# Nanobody mutations against Flowering-promoting factor 1

A phenylalanine on a helix of the plant protein Flowering-promoting factor 1 lies at the heart of this site, with several nanobody side chains gathered around its ring.

Target sequence: MAGVWVFKNGVYRLVENPQADAQARKVLVHLPSGEVISSYSSLEQILRGLGWERYHGGGDAGLIRFHKHNSNDLICIPRDFSKFNSVHMFDIVVKNPNIFHVRDRS

Starting nanobody: QVQLVESGGGLVQPGGSLRLSCAASGFTFSEANLIWVRQAPGKGPEWIAYINEDSTTNRDDSTKGRFTISRDNAKNTLYLQMTSLKPEDTALYYCARYDPRRARNDYRGPGTQVTVSS

Co-folded model of the target and the binder:
Amino acid sequence: MAGVWVFKNGVYRLVENPQADAQARKVLVHLPSGEVISSYSSLEQILRGLGWERYHGGGDAGLIRFHKHNSNDLICIPRDFSKFNSVHMFDIVVKNPNIFHVRDRS
Amino acid sequence: QVQLVESGGGLVQPGGSLRLSCAASGFTFSEANLIWVRQAPGKGPEWIAYINEDSTTNRDDSTKGRFTISRDNAKNTLYLQMTSLKPEDTALYYCARYDPRRARNDYRGPGTQVTVSS
């Protein structure tokens, strides 16, 4: 079954279903190299070069977290790369101006 | 209680413009990360634009600069300015609050319908 927005307490909340999520058609691109990010190992290498480091606090084992020295900012992404979608990508873009871009797959 | 209420949708011809509003209450709006999401009939949700608490923005390349997200923290309101509308922009448009620490949306509004038809 597809993911659905569930109406509760006057608001909708997303119930996860990545197969129905149109956001699974998006890719994150590293602009300086032109690389389409296809794995977290590539993403982590790029983020580390930008000053981000793995942060092991926060308590949720389903997430990978990065923090930046001298900043309260966090990048948090699902540990399962198949759940990495455009909202996570947008957060990465806004936290690293002019470095990443989100576009449609092919 | 968190509330997000969208308005400004409607029927518009191709090439037209609309400005969507999302009125927010029940949380500290100025500290929130906010997004616009759309969902066309029979499709999953599509994240359109993102704005963080510092008003840094990002938008999906598929709109090709036709959509602009903004916020007015004094009015607790999020905006989406849409121009050069096309039939493929027809969808229910929602605003949502993104929780970057949990890597997920935690609240959204009921949406406002945008229909682009000749």

All structures and binding outcomes here are computed predictions, with no experimental measurements behind them. Numbering runs sequentially along each chain, not by an antibody scheme.

That phenylalanine is target Phe90, flanked by hydrophobic Val87, Val93 and Val94 and acidic Asp91. Every mutation below is made in the binder, and each design is compared with its parent, the best design so far.

## What happens with lysine in place of Tyr50 and valine in place of Ala96?

Predicted binding is reduced. In the parent, CDR2 Tyr50 rests against target Phe90, Asp91 and Val94 and hydrogen-bonds to Asp91, while CDR3 Ala96 has no consistent contact. The design cannot be placed reliably, so its contacts are unknown, and neither mutation is kept.

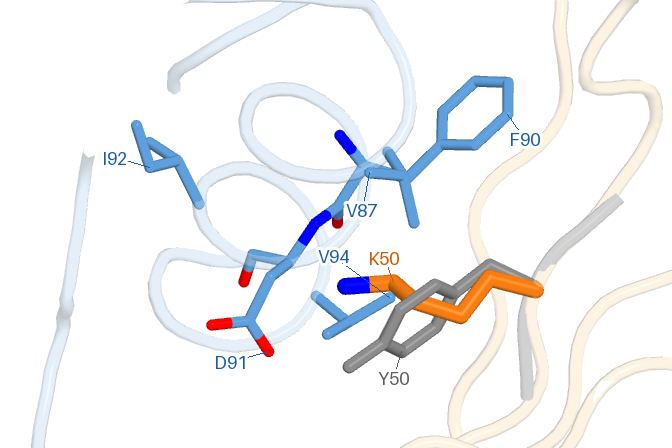
Lysine (orange) in place of Tyr50 (gray), overlaid on the parent's pose, with target residues including Phe90, Asp91 and Val94 in blue. Only one of the repeated predictions is pictured each time, with dashes for its possible hydrogen bonds; some don't hold up in repeat predictions, and the text doesn't count them.

## How do proline in place of Arg59 and isoleucine in place of Tyr98 fare?

The pair is predicted to impair binding and is dropped. Tyr98 in CDR3 lies against target Val87 and Asp91, whereas Arg59 in CDR2 has no stable partner. No dependable pose emerges to distinguish the loss of the ring from proline's restriction of the backbone.

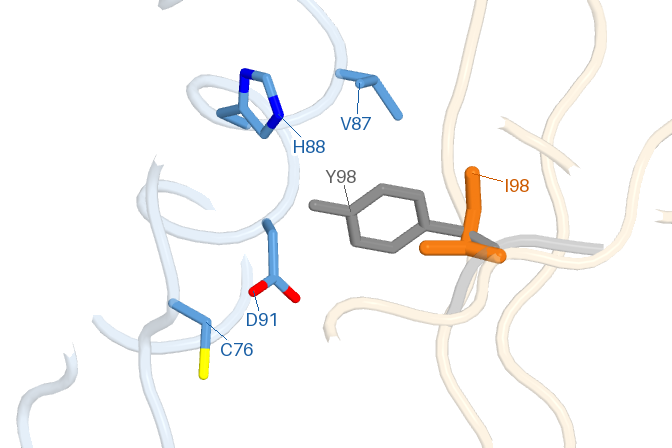
Isoleucine in place of Tyr98, overlaid on the parent's pose near target Val87 and Asp91.

## What about methionine in place of Thr57 and alanine in place of Asn58?

Predicted binding is greatly improved, and this design becomes the parent. In CDR2, position 57 still only grazes target Val94, and position 58 still meets target Phe90 and Val93. Small, nonpolar alanine may suit that hydrophobic patch better than a polar amide, though neither mutation is tested alone. The binder also shifts: its Arg108 leaves target Trp5 and Tyr12, and its Pro110 leaves Tyr12.

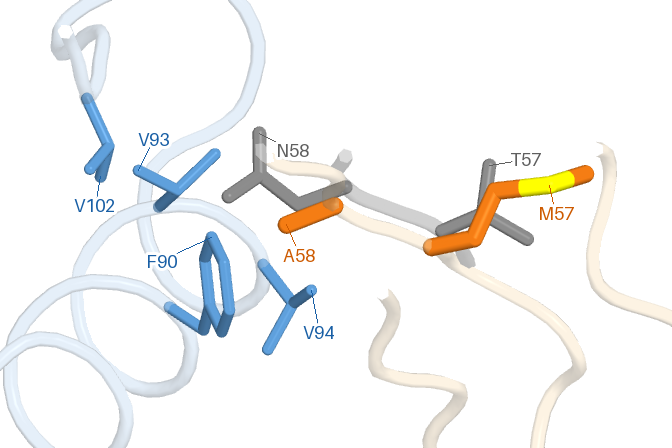
Methionine in place of Thr57 and alanine in place of Asn58, with target Phe90, Val93 and Val94.

## What follows from phenylalanine in place of Tyr98 and glycine in place of Ala103?

There is a predicted loss, so the parent stays. Phenylalanine retains the contacts with target Val87 and Asp91. Glycine, also in CDR3, preserves alanine's backbone hydrogen bond to target His88 but loses its packing against Cys76, a possible cause. Elsewhere, binder Tyr94 and Asn105 reach target Trp5, while binder Trp47 leaves target Asn85.

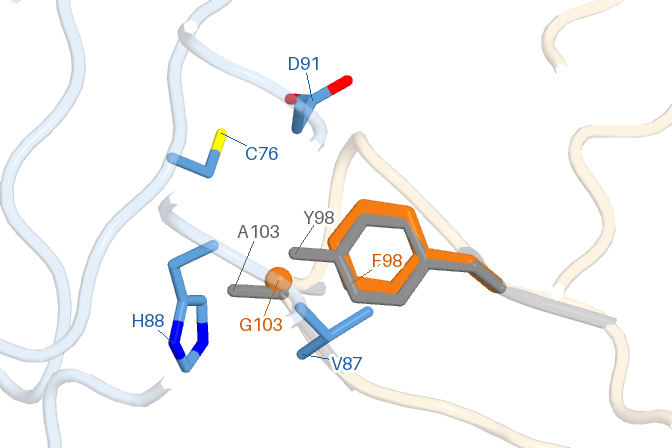
Phenylalanine in place of Tyr98 and glycine in place of Ala103, with the parent overlaid on the new pose near target Cys76, Val87, His88 and Asp91.

## What does valine in place of Asn105 do?

It is predicted to improve binding and is carried forward. This CDR3 position trades a faint contact with target Val87 for a faint one with Trp5. Both neighbors are hydrophobic, which may favor valine, but such light contacts explain little.

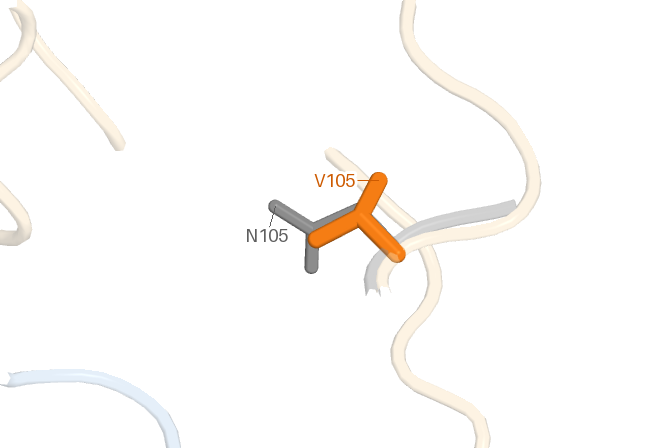
Valine in place of Asn105, with the parent overlaid on the new pose and no target residue near enough to draw.

## How about phenylalanine in place of Tyr50 and lysine in place of Tyr98?

The design is far inferior by the score and is set aside. It removes the hydroxyl that Tyr50 offers target Asp91 and swaps the ring beside target Val87 for a flexible, charged chain. Either could matter, but the pose is too uncertain to tell.

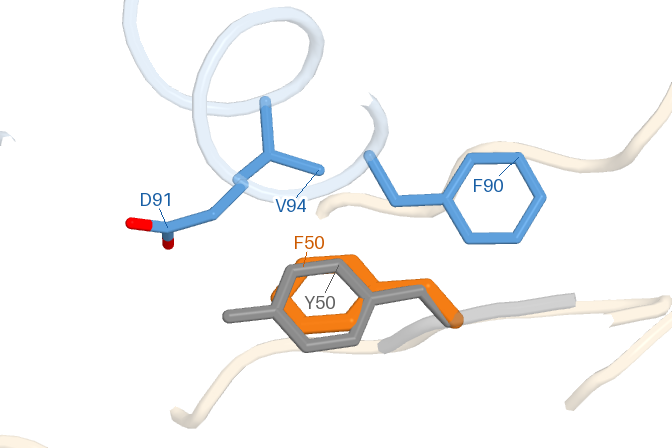
Phenylalanine in place of Tyr50, overlaid on the parent's pose beside target Phe90, Asp91 and Val94.

## What comes of histidine in place of Tyr98 and glutamate in place of Asp106?

Predicted binding is sharply reduced, and both are dropped. Histidine still meets target Val87 and Asp91. Position 106 in CDR3 goes from brushing target Phe7 to a hydrogen bond between its backbone and that of target Leu14. The pose moves, bringing binder Glu46 near target Asp104, where repulsion may contribute.

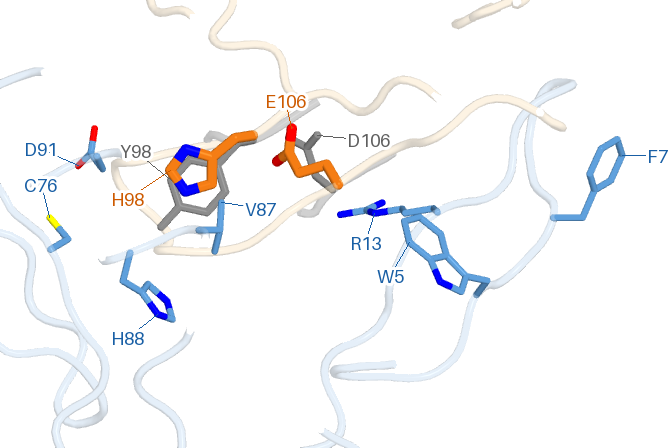
Histidine in place of Tyr98 and glutamate in place of Asp106, with target Phe7, Val87 and Asp91.

## What is the effect of glutamate in place of Tyr50?

This mutation alone brings a large predicted loss and is rejected. No reliable pose results. Plausibly, glutamate both fails to cover target Phe90 and Val94 and repels Asp91, the tyrosine's hydrogen-bond partner.

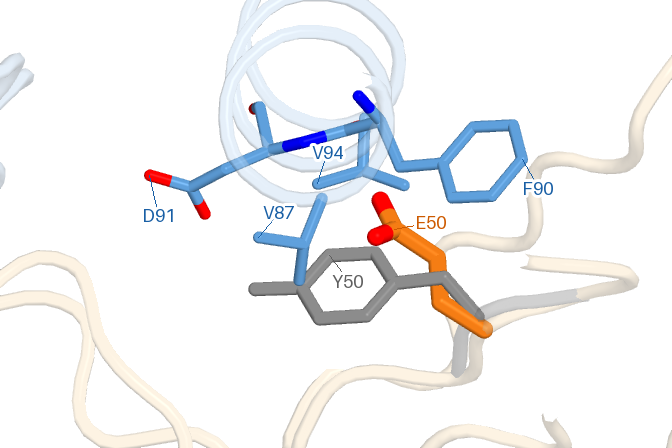
Glutamate in place of Tyr50, overlaid on the parent's pose near target Phe90, Asp91 and Val94.

## And histidine in place of Tyr50?

It is predicted to impair binding severely, so tyrosine stays. Histidine still touches target Phe90, Asp91 and Val94, but the hydrogen bond to Asp91 disappears. A ring alone seems insufficient, and the reach of tyrosine's hydroxyl probably matters.

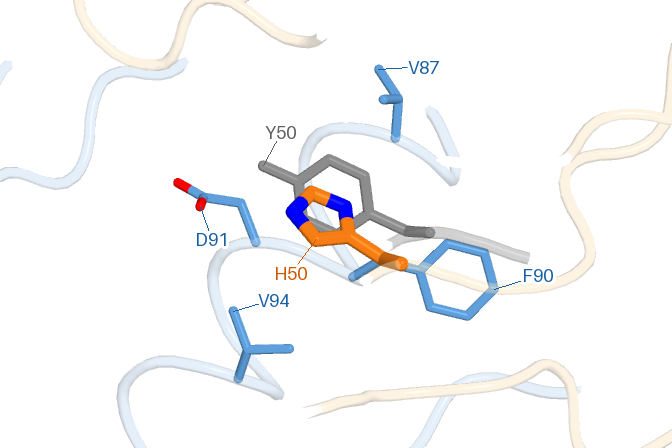
Histidine in place of Tyr50, beside target Phe90, Asp91 and Val94.

## How do glutamine in place of Tyr98 and tryptophan in place of Arg102 fare?

Predicted binding is greatly reduced, and the parent stands. Glutamine removes the ring against target Val87 and Asp91, while tryptophan adds bulk where CDR3 Arg102 only skims target Leu63. Without a trustworthy pose, the cause remains open.

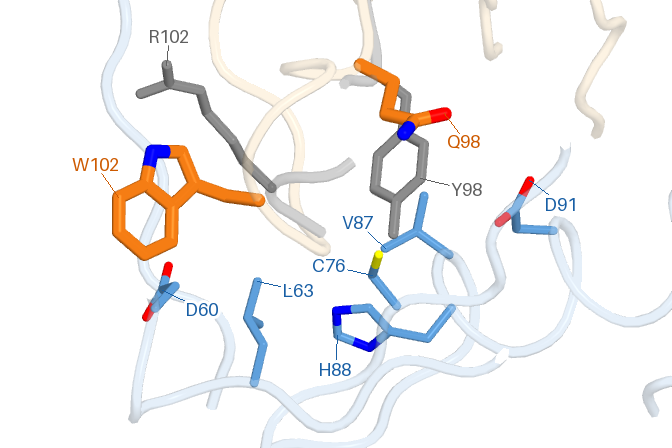
Glutamine in place of Tyr98 and tryptophan in place of Arg102, overlaid on the parent's pose near target Leu63, Val87 and Asp91.

## What happens with valine in place of Tyr50 and isoleucine in place of Tyr107?

A large predicted loss rules out the pair. Short valine reaches only target Phe90, giving up Asp91 and Val94, a likely cost. In CDR3, isoleucine meets target Val11, where the parent's Tyr107 has no lasting contact. Binder Pro45 and Arg108 gain packing, but binder Asp60 and Ser62 lose contacts with target Lys26, and binder Asp61 loses its backbone bond to target Val102.

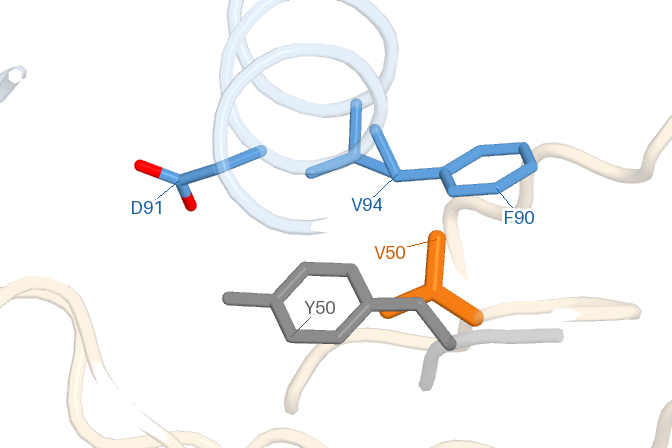
Valine in place of Tyr50, with target Phe90, Asp91 and Val94.

## What about phenylalanine in place of Tyr98 and serine in place of Pro100?

Predicted binding is essentially unchanged, and the parent is retained. Phenylalanine keeps target Val87 and Asp91 and adds His88. In CDR3, serine only grazes target Cys76, Asp91 and Lys95, as proline does. Binder Ser62 loses its hydrogen bond to target Lys26. The hydroxyl at position 98 appears dispensable, at least in this pairing.

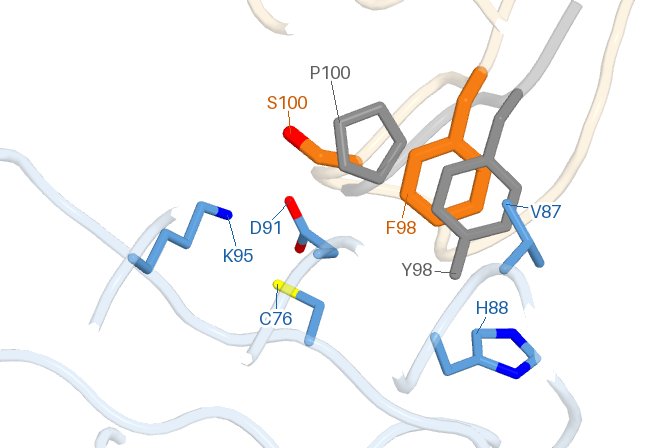
Phenylalanine in place of Tyr98 and serine in place of Pro100, with target Val87, His88, Asp91 and Lys95.

## What do arginine in place of Tyr50 and isoleucine in place of Met57 do?

They are predicted to impair binding greatly and are discarded. Met57 has only a glancing contact with target Val94, so losing Tyr50 is the likelier cause. Arginine could in principle pair with target Asp91, but no credible pose supports that.

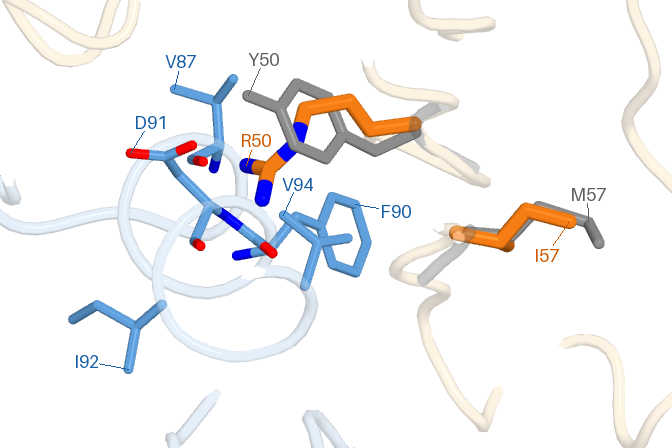
Arginine in place of Tyr50 and isoleucine in place of Met57, overlaid on the parent's pose near target Phe90, Asp91 and Val94.

## How about serine in place of Tyr50 and isoleucine in place of Tyr107?

This design is far inferior by the score and is not kept. Its placement is uncertain. Tyr107 has no regular contact to lose, whereas serine, despite its hydroxyl, is probably too short to span target Phe90, Asp91 and Val94 as Tyr50 does.

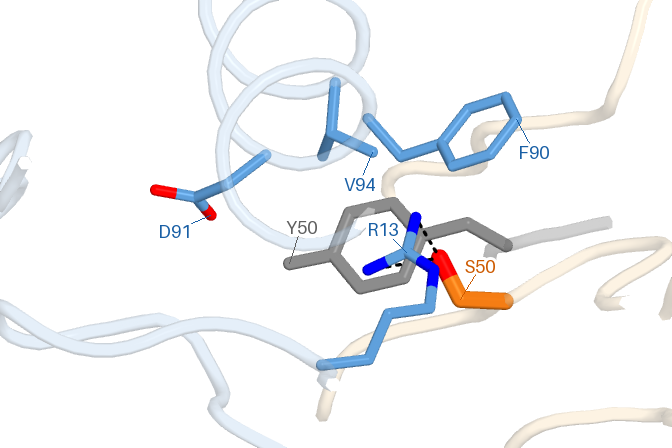
Serine in place of Tyr50, with target Phe90, Asp91 and Val94.

## What comes of lysine in place of Asp54 and arginine in place of Thr56?

A predicted gain makes this the new parent. In CDR2, arginine keeps threonine's packing against target Val94 and adds a hydrogen bond to its backbone. Lysine lightly touches target Asp73, where aspartate has no steady partner. The added bond or the complementary charge may help, but their shares are unknown. Binder Arg108 regains target Trp5, while binder Glu46 loses its salt bridge to target Lys26.

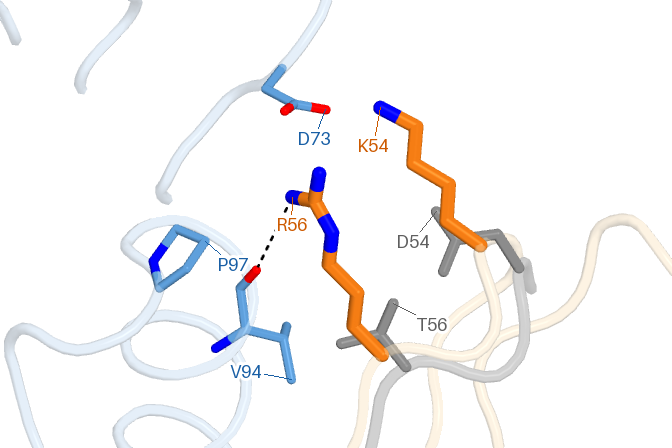
Lysine in place of Asp54 and arginine in place of Thr56, with target Asp73, Val94 and Pro97.

## What follows from glycine in place of Ala103 and aspartate in place of Arg104?

Predicted binding is strongly reduced, and neither is kept. Aspartate forms a salt bridge with target Arg13, which Arg104 only brushes, and binder Arg102 gains target Val11. Glycine, however, loses both the packing against target Cys76 and the backbone bond to His88. A looser CDR3 may outweigh the new charge pair.

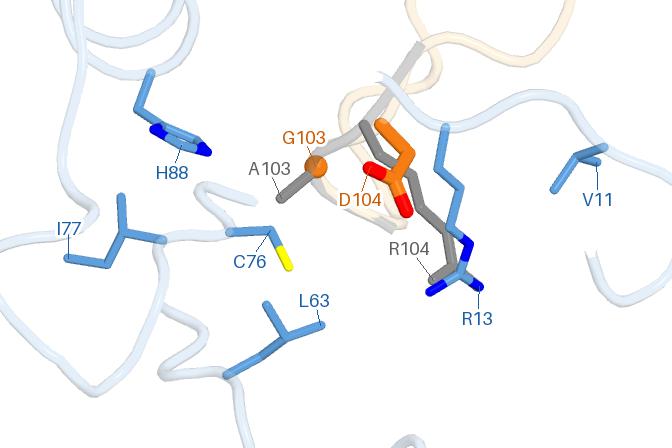
Glycine in place of Ala103 and aspartate in place of Arg104, with target Arg13, Cys76 and His88.

## How do phenylalanine in place of Ala58 and aspartate in place of Val105 fare?

The predicted loss is large, so the parent stays. Phenylalanine adds target Val102 to alanine's contacts with Phe90 and Val93. Val105 rests against target Trp5 in this parent, and aspartate gives that up. Hydrogen bonds from binder Asp61 to target Val102 and from binder Tyr94 to target Trp5 also vanish. Crowding at 58, charge at 105, or both may be responsible.

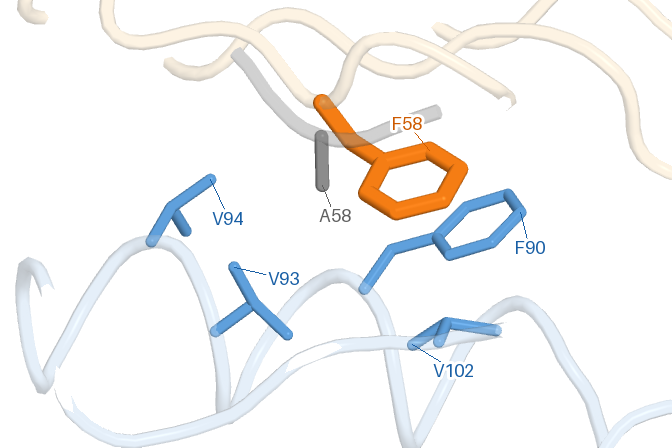
Phenylalanine in place of Ala58, with target Phe90, Val93, Val94 and Val102.

## Which design leads overall?

The best carries Lys54, Arg56, Met57, Ala58 and Val105. Its predicted binding is greatly improved over the start, and its interface is modelled with confidence.

Final sequence: QVQLVESGGGLVQPGGSLRLSCAASGFTFSEANLIWVRQAPGKGPEWIAYINEKSRMARDDSTKGRFTISRDNAKNTLYLQMTSLKPEDTALYYCARYDPRRARVDYRGPGTQVTVSS

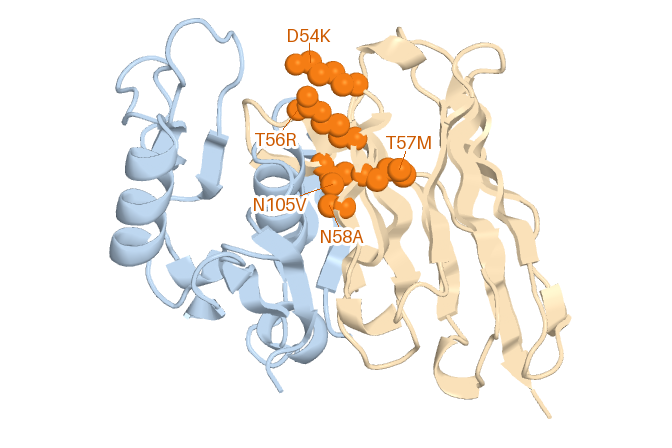
The final complex, with the target pale blue, the binder pale orange and side chains that differ from the start as orange spheres.

## What does this target want from a binder?

The predictions favor covering the target helix around Phe90 while hydrogen-bonding to its Asp91. Binder Tyr50 does both, and every design replacing it is inferior. Position 98 appears to prefer tyrosine or phenylalanine against target Val87, and binder Ala103 supplies packing against target Cys76.

Around that core, they favor nonpolar valine at 105 near target Trp5, small Ala58 together with Met57, and positively charged Lys54 together with Arg56. They discourage designs with glycine at 103, with polar or aliphatic replacements at 98, or with bulk at 58 combined with an acid at 105, even when new contacts appear.